# Reading a minibinder's interface with a NUDIX hydrolase

Target, a Bacillaceae NUDIX hydrolase: MKVRQAVGAIVRVGKEYILILKTKINTTEGKKVIQGEWDFIKGGVEKTDSTPCEAVLRELKEETGKDTFYVIKEYEEKISFNFPQGIAGKVGYDSQVTTMFLMEYKGDIKDWLPQDDEIGEIGIFKKEEVLRKLAHEESREYFKKHCL

Starting minibinder: MEEIVKEFKKRLRELLEALGFSEEEIEEFLEELGEVFKEQYENYLEQKNSQYVSYFFVYIKDKIDKNSPEEKKKSPEAKKLFLDLYRFVRALMQ

Modelled complex:
């Protein structure tokens, strides 16, 4: 069975949180346009990543163009799920395991623009707005458990 | 479950009609995609995970685009119906 290893970042800026509006996804046939879905910054671990921490910093740089992110912690609890078999051909994996991080961003937010064509928007939200924005139940439940 | 799959198929039929598919083609799509949708929803109920829903909609779009004329794909009606179908599924698999 083929498992996708991924990382995800809950990124704080002071008392607020950074989310991205994902407008494309990677499939076995390349990048495909989707309806926009707000989520944490997430990405696949690559063979050249030495650790999950290296992967998450690379993803943050790729998505935002910024590198002033600091790891506060790597959470013990991972997000795991199986892809339904009917769409496995589009995904290219049977399941996914995501290592989650709490991150602090220390840079300037005024010139923050998406740097990856998978991202339609970057937003900064108050804690109480995050749950309303997150598209996926697993992301909302993770935020509730670990950040509230 | 039966009512939810029926509603999905009803909405999908409206989209396929707007895209100009024949009744025979529509019935084939409804049968296949209805079963794939059922699998997606059963998986959601078991795992409470909805990250893969966008892959399901890529699957639907690829099936439709492979078999429909270019000018029909650009129809504002078809685009709205596709979005409505997506919103219906997202409401179920929050």

The target's site includes a hydrophobic stretch (F81, F83, P84, I87), charged residues such as K32, E37 and K90, and the segment from A135 to R140. The binder meets it with helices 2, 3 and 5 and a loop.

All structures and binding effects here are computed from models, not measured. Each step makes substitutions in the reference, the best binder so far.

## Step 1: Q51R

Binder Q51, in helix 3, packs against target F81 and H136. Does arginine raise, lower or preserve binding?

Prediction: It lowers it. R51 forms a salt bridge with target E138 but sits near target K42, and repulsion there may outweigh the gain.

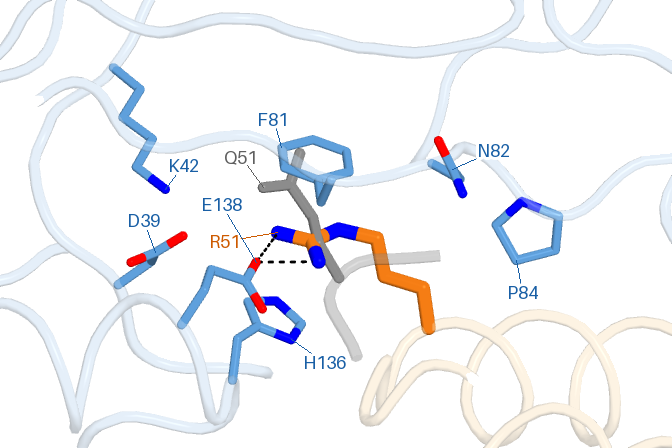
Q51R (old side chain gray, new orange) near target K42, F81, H136 and E138 (blue). Each close-up shows one of several predicted models, with close polar atoms joined by dashes; only those that persist from model to model count as bonds in the text.

## Step 2: Y86F

Binder Y86, in helix 5, rests on target Q35 and hydrogen-bonds to E37. Might Y86F bind more poorly?

Prediction: Yes, poorer binding is expected. Phenylalanine still meets Q35 but lacks the hydroxyl that bonds to E37, the likely cost.

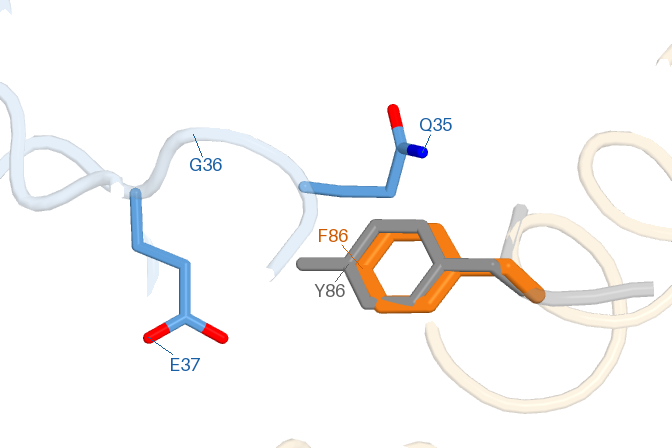
Y86F beside target Q35 and E37.

## Step 3: Q40V

Binder Q40, in helix 2, contacts target P84 and I87. Does Q40V leave binding unchanged?

Prediction: No, binding goes up, and this becomes the reference. V40 keeps only P84, while binder R90 gains packing against target A135 and binder M93 a backbone hydrogen bond to target R140. A small nonpolar residue may suit the proline, though local contacts hardly explain the gain.

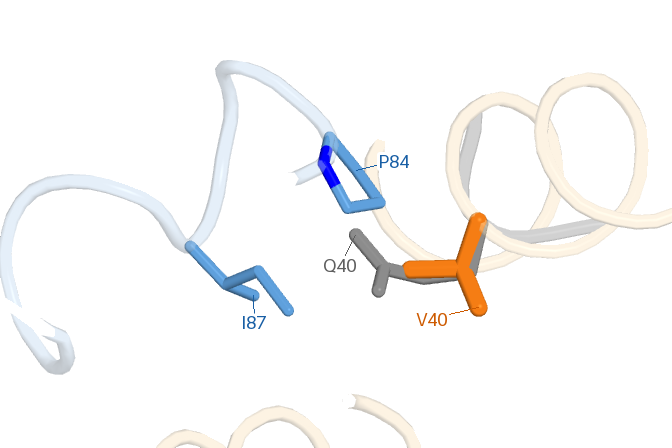
Q40V beside target P84 and I87.

## Step 4: F56I

Binder F56, in helix 3, leans on target I87. What happens to binding with isoleucine?

Prediction: It decreases. I56 makes no lasting target contact, probably because it lacks the ring's reach.

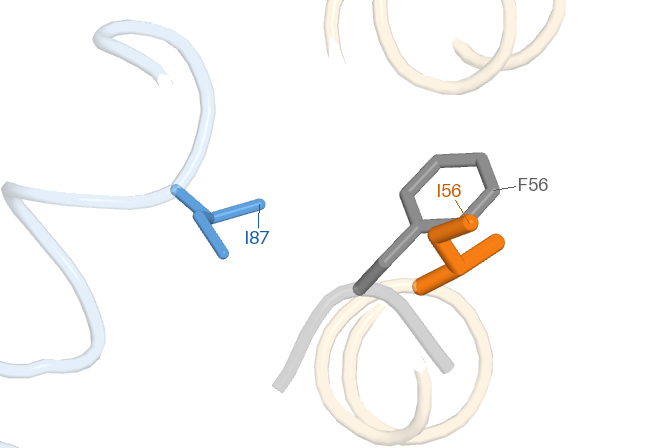
F56I near target I87.

## Step 5: D62Q

Binder D62, in helix 3, forms salt bridges with target K32 and K90, close to the acidic E29. Does glutamine raise, lower or preserve binding?

Prediction: It lowers it. Q62 hydrogen-bonds to target E29 and K90, but these bonds apparently cannot replace the salt bridges.

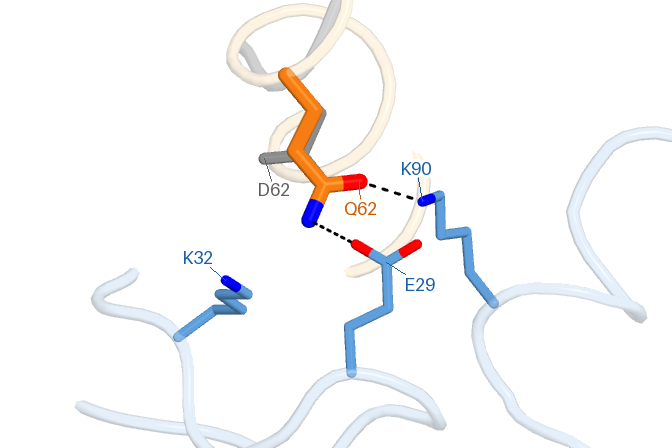
D62Q among target E29, K32 and K90.

## Step 6: Q51L

Besides packing against target F81 and H136, binder Q51 hydrogen-bonds through its backbone to target E138. Might Q51L bind more poorly?

Prediction: No, binding should be similar, so the reference stands. Leucine keeps these contacts, suggesting that the amide is dispensable.

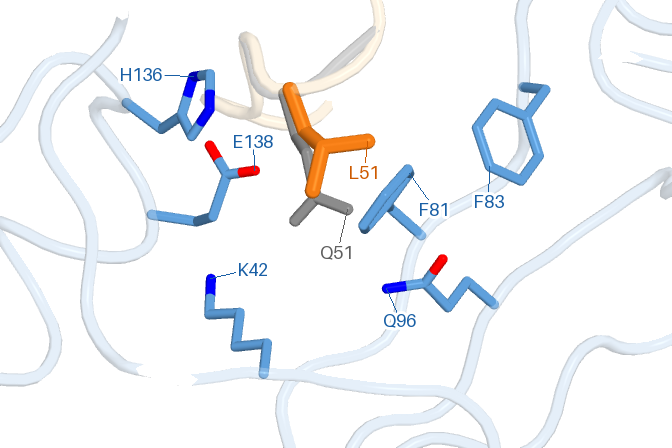
Q51L near target F81, H136 and E138.

## Step 7: Y55L+F56V+Y86E

Binder Y55, in helix 3, touches target I25, T27 and V91 and hydrogen-bonds to the N26 backbone. Binder F56 meets target I87, and binder Y86 meets target Q35 and E37. Does replacing all three leave binding unchanged?

Prediction: No, binding goes down sharply. L55 contacts target I25 and I87 but loses the N26 bond, V56 loses steady contact, and E86 loses the E37 bond. Each loss may contribute.

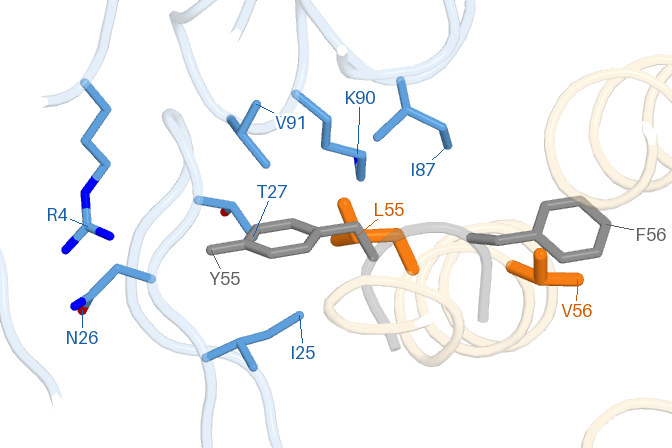
Y55L and F56V near target I25, N26, T27, I87 and V91.

## Step 8: E39R+Q47E+R90E

In helix 2, binder E39 hydrogen-bonds to the backbone of target Q85 and G86, and binder Q47 lies against target F81 and N82. In helix 5, binder R90 bonds to target A135 and H136. What happens with these three substitutions?

Prediction: Binding decreases greatly. R39 touches Q85 but loses the backbone bonds, E47 still meets F81 and N82, and E90 disengages. The charge reversals are plausible causes, though neither is isolated.

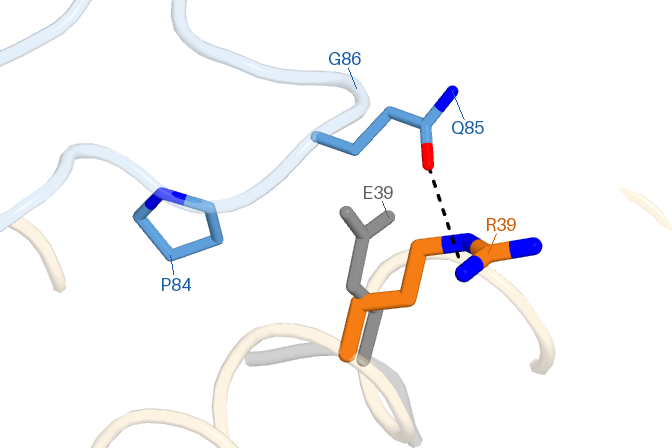
E39R beside target P84, Q85 and G86.

## Step 9: V58W

Binder V58, in helix 3, sits against target I25 and K32. Does tryptophan raise, lower or preserve binding?

Prediction: It lowers it. W58 also reaches target T27, E29 and K90, but binder D62 loses its salt bridge to target K32. The ring may crowd that pairing.

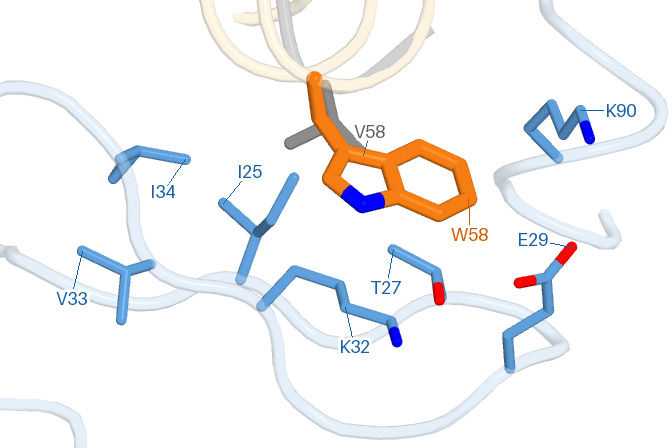
V58W among target I25, T27, E29, K32 and K90.

## Step 10: Q94N

Binder Q94, the terminal residue, only grazes target E137 and R140. Might Q94N bind more poorly?

Prediction: No, binding should be similar. N94 hydrogen-bonds to R140 while binder M93 loses its own bond there, perhaps an even trade. The reference stands.

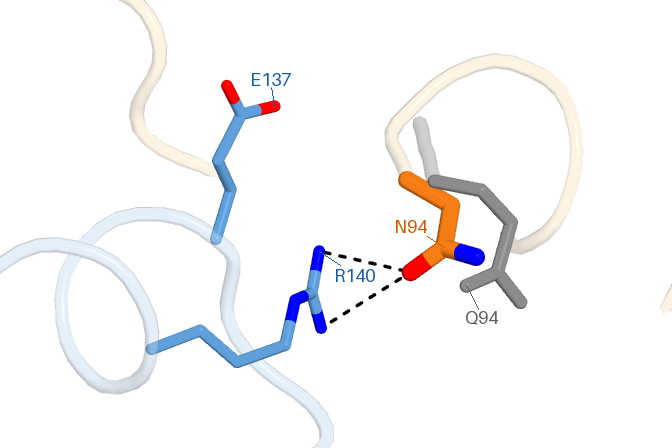
Q94N near target E137 and R140.

## Step 11: S54L+Y55L+Y86W

Binder S54, in helix 3, touches target I34. Both it and binder Y86 hydrogen-bond to target E37, while binder Y55 bonds to the target's N26 backbone. Do these substitutions leave binding unchanged?

Prediction: No, binding goes down sharply. Both leucines find hydrophobic partners, including target I25, and W86 keeps target Q35. However, the hydroxyl-bearing residues' hydrogen bonds all vanish, and packing apparently cannot compensate.

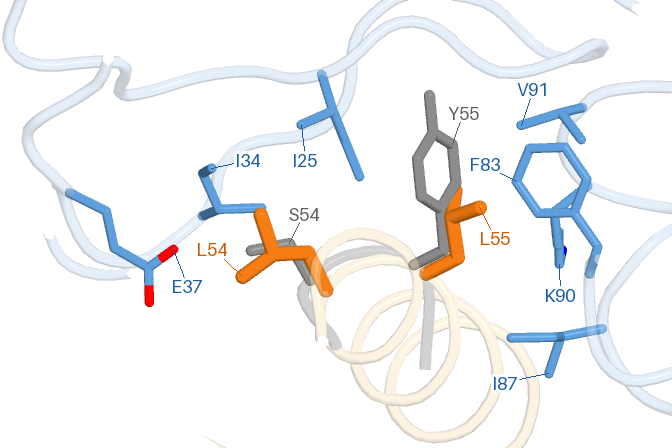
S54L and Y55L near target I25, I34, E37, F83 and V91.

## Step 12: D62G

Binder D62 pairs with target K32 and K90. What happens to binding with glycine?

Prediction: It decreases. G62 has no stable target contact. Together with D62Q, this suggests that the negative charge matters; glycine may also loosen the helix.

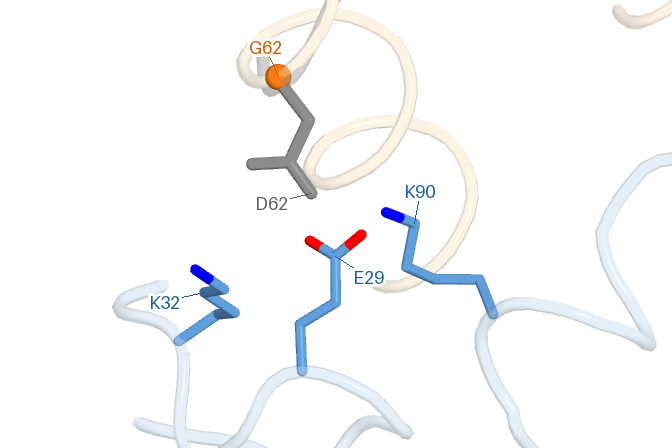
D62G near target E29, K32 and K90.

## Step 13: K48R+N49T+Q51E

In the binder's loop, K48 touches target E137, while N49 contacts target F81 and hydrogen-bonds to E138. Binder Q51 lies against target F81 and H136. Does this combination raise, lower or preserve binding?

Prediction: It raises it, and all three substitutions enter the reference. R48 and T49 keep the packing, though the side-chain bond from position 49 disappears. E51 gains a salt bridge to target K42 and a hydrogen bond to Q96, despite the nearby acids D39 and E138. Attraction to K42 would fit the Q51R result, but no substitution can take sole credit.

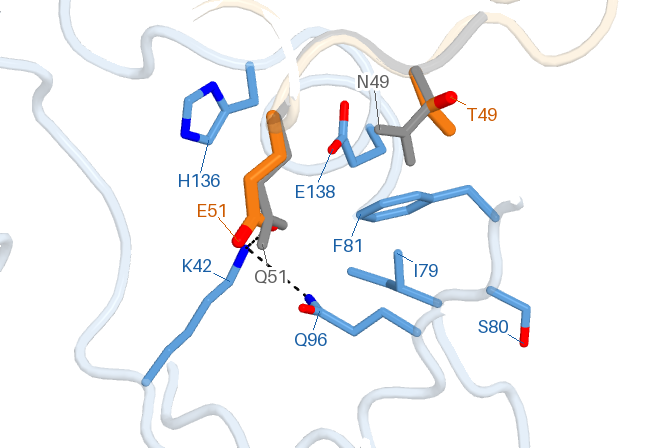
N49T and Q51E near target K42, F81, Q96, H136 and E138.

## Step 14: T49W

Binder T49 rests against target F81 and E138. Might T49W bind more poorly?

Prediction: Yes, much poorer binding is expected. W49 adds contacts with target I79 and S80, but binder E51 loses target F81 and Q96. The bulky ring probably disturbs its neighbor.

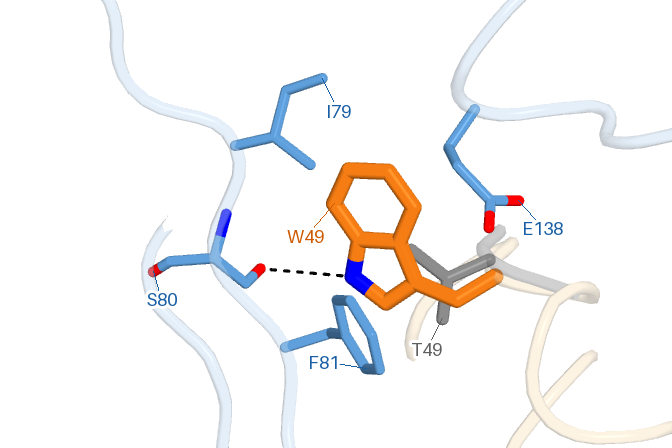
T49W beside target I79, S80, F81 and E138.

## Step 15: Q94W

Binder Q94 now just brushes target R140. Does Q94W leave binding unchanged?

Prediction: Yes, essentially, so the reference stands. W94 packs against target A135 and R140, while binder R90 and M93 lose their respective hydrogen bonds to them, possibly canceling the gain.

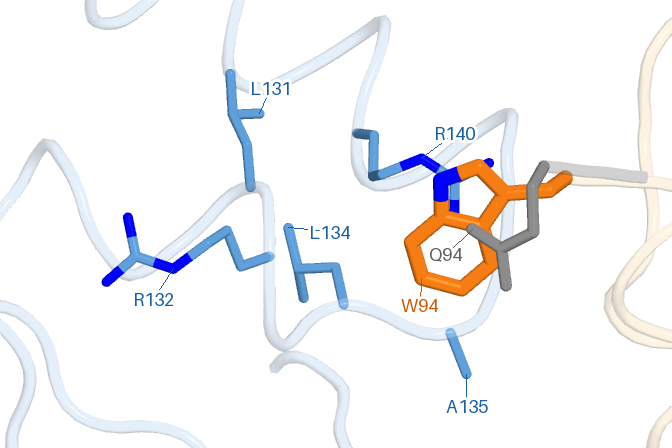
Q94W near target A135 and R140.

## Step 16: E51V+Y55K+R90E

Binder E51 pairs with target K42, binder Y55 nestles among target I25, F83 and V91, and binder R90 now pairs with target E37. What happens when all three change?

Prediction: Binding decreases greatly. The modelled placement is too uncertain to read contacts from. Removing salt bridges and putting a charge among hydrophobic residues could both contribute.

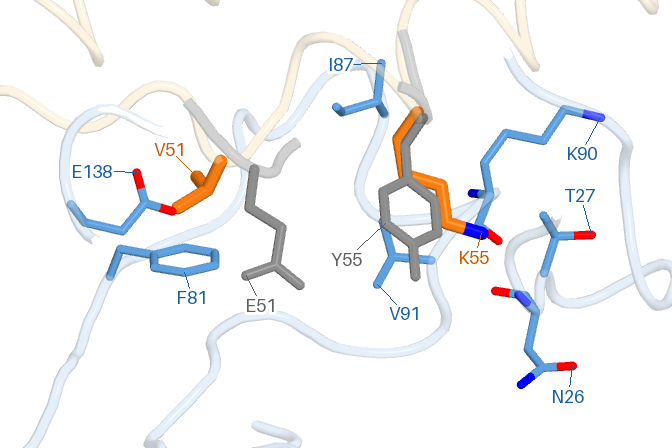
E51V and Y55K, laid onto the reference's pose, near target N26, F81, V91 and E138.

## Step 17: S50L+L83F+R90Y

Binder S50, in the loop, hydrogen-bonds to the target's E137 backbone. Binder L83, in helix 5, touches target Q35, and binder R90 engages target E37, A135 and H136. Does this combination raise, lower or preserve binding?

Prediction: It lowers it greatly. L50 packs against H136 but loses the E137 bond, F83 still meets Q35, and Y90 has only a hydrogen bond to E37. The thinner polar network is a likely cause.

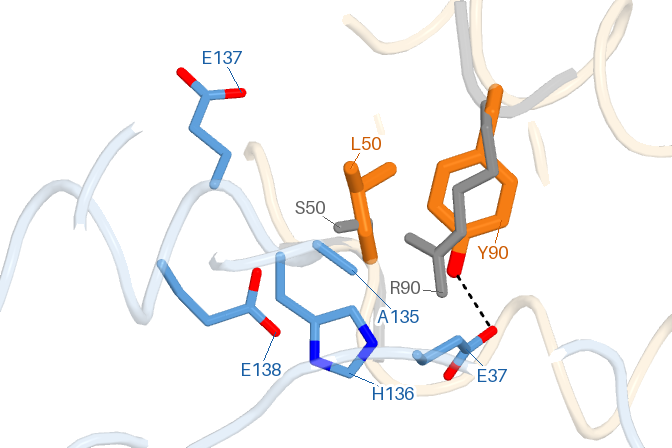
S50L and R90Y near target E37, A135, H136 and E137.

## What this target wants

The best design carries Q40V+K48R+N49T+Q51E and is predicted to bind far better than the start.

Final minibinder: MEEIVKEFKKRLRELLEALGFSEEEIEEFLEELGEVFKEVYENYLEQRTSEYVSYFFVYIKDKIDKNSPEEKKKSPEAKKLFLDLYRFVRALMQ

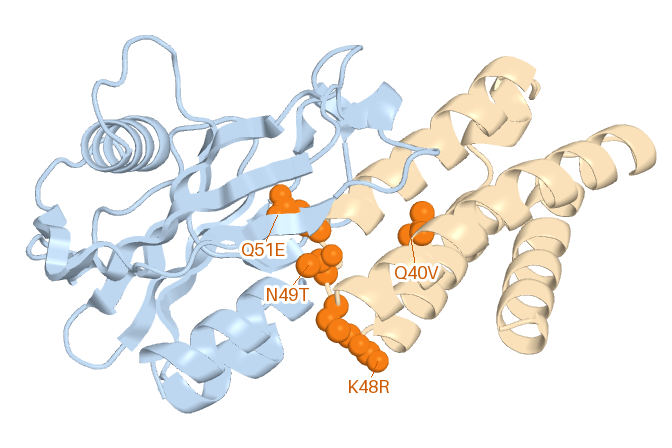
The final complex, with the target pale blue, the binder pale orange and changed side chains as orange spheres.

The predictions favor an aromatic ring at binder position 56 against target I87, an acid at 62 between target K32 and K90, and tyrosine at 86 for its bond to target E37. Valine suits binder position 40 beside target P84. Glutamate at 51, facing target K42, is favored in combination with binder R48 and T49.

Binder E39, S50, S54, Y55 and R90 supply hydrogen bonds that appear worth keeping, although they were changed only in groups. Position 94 tolerates both replacements tried.

The predictions argue against arginine at binder position 51, loss of charge at 62, and tryptophan at 49 or 58, where extra contacts come at the expense of neighboring polar interactions.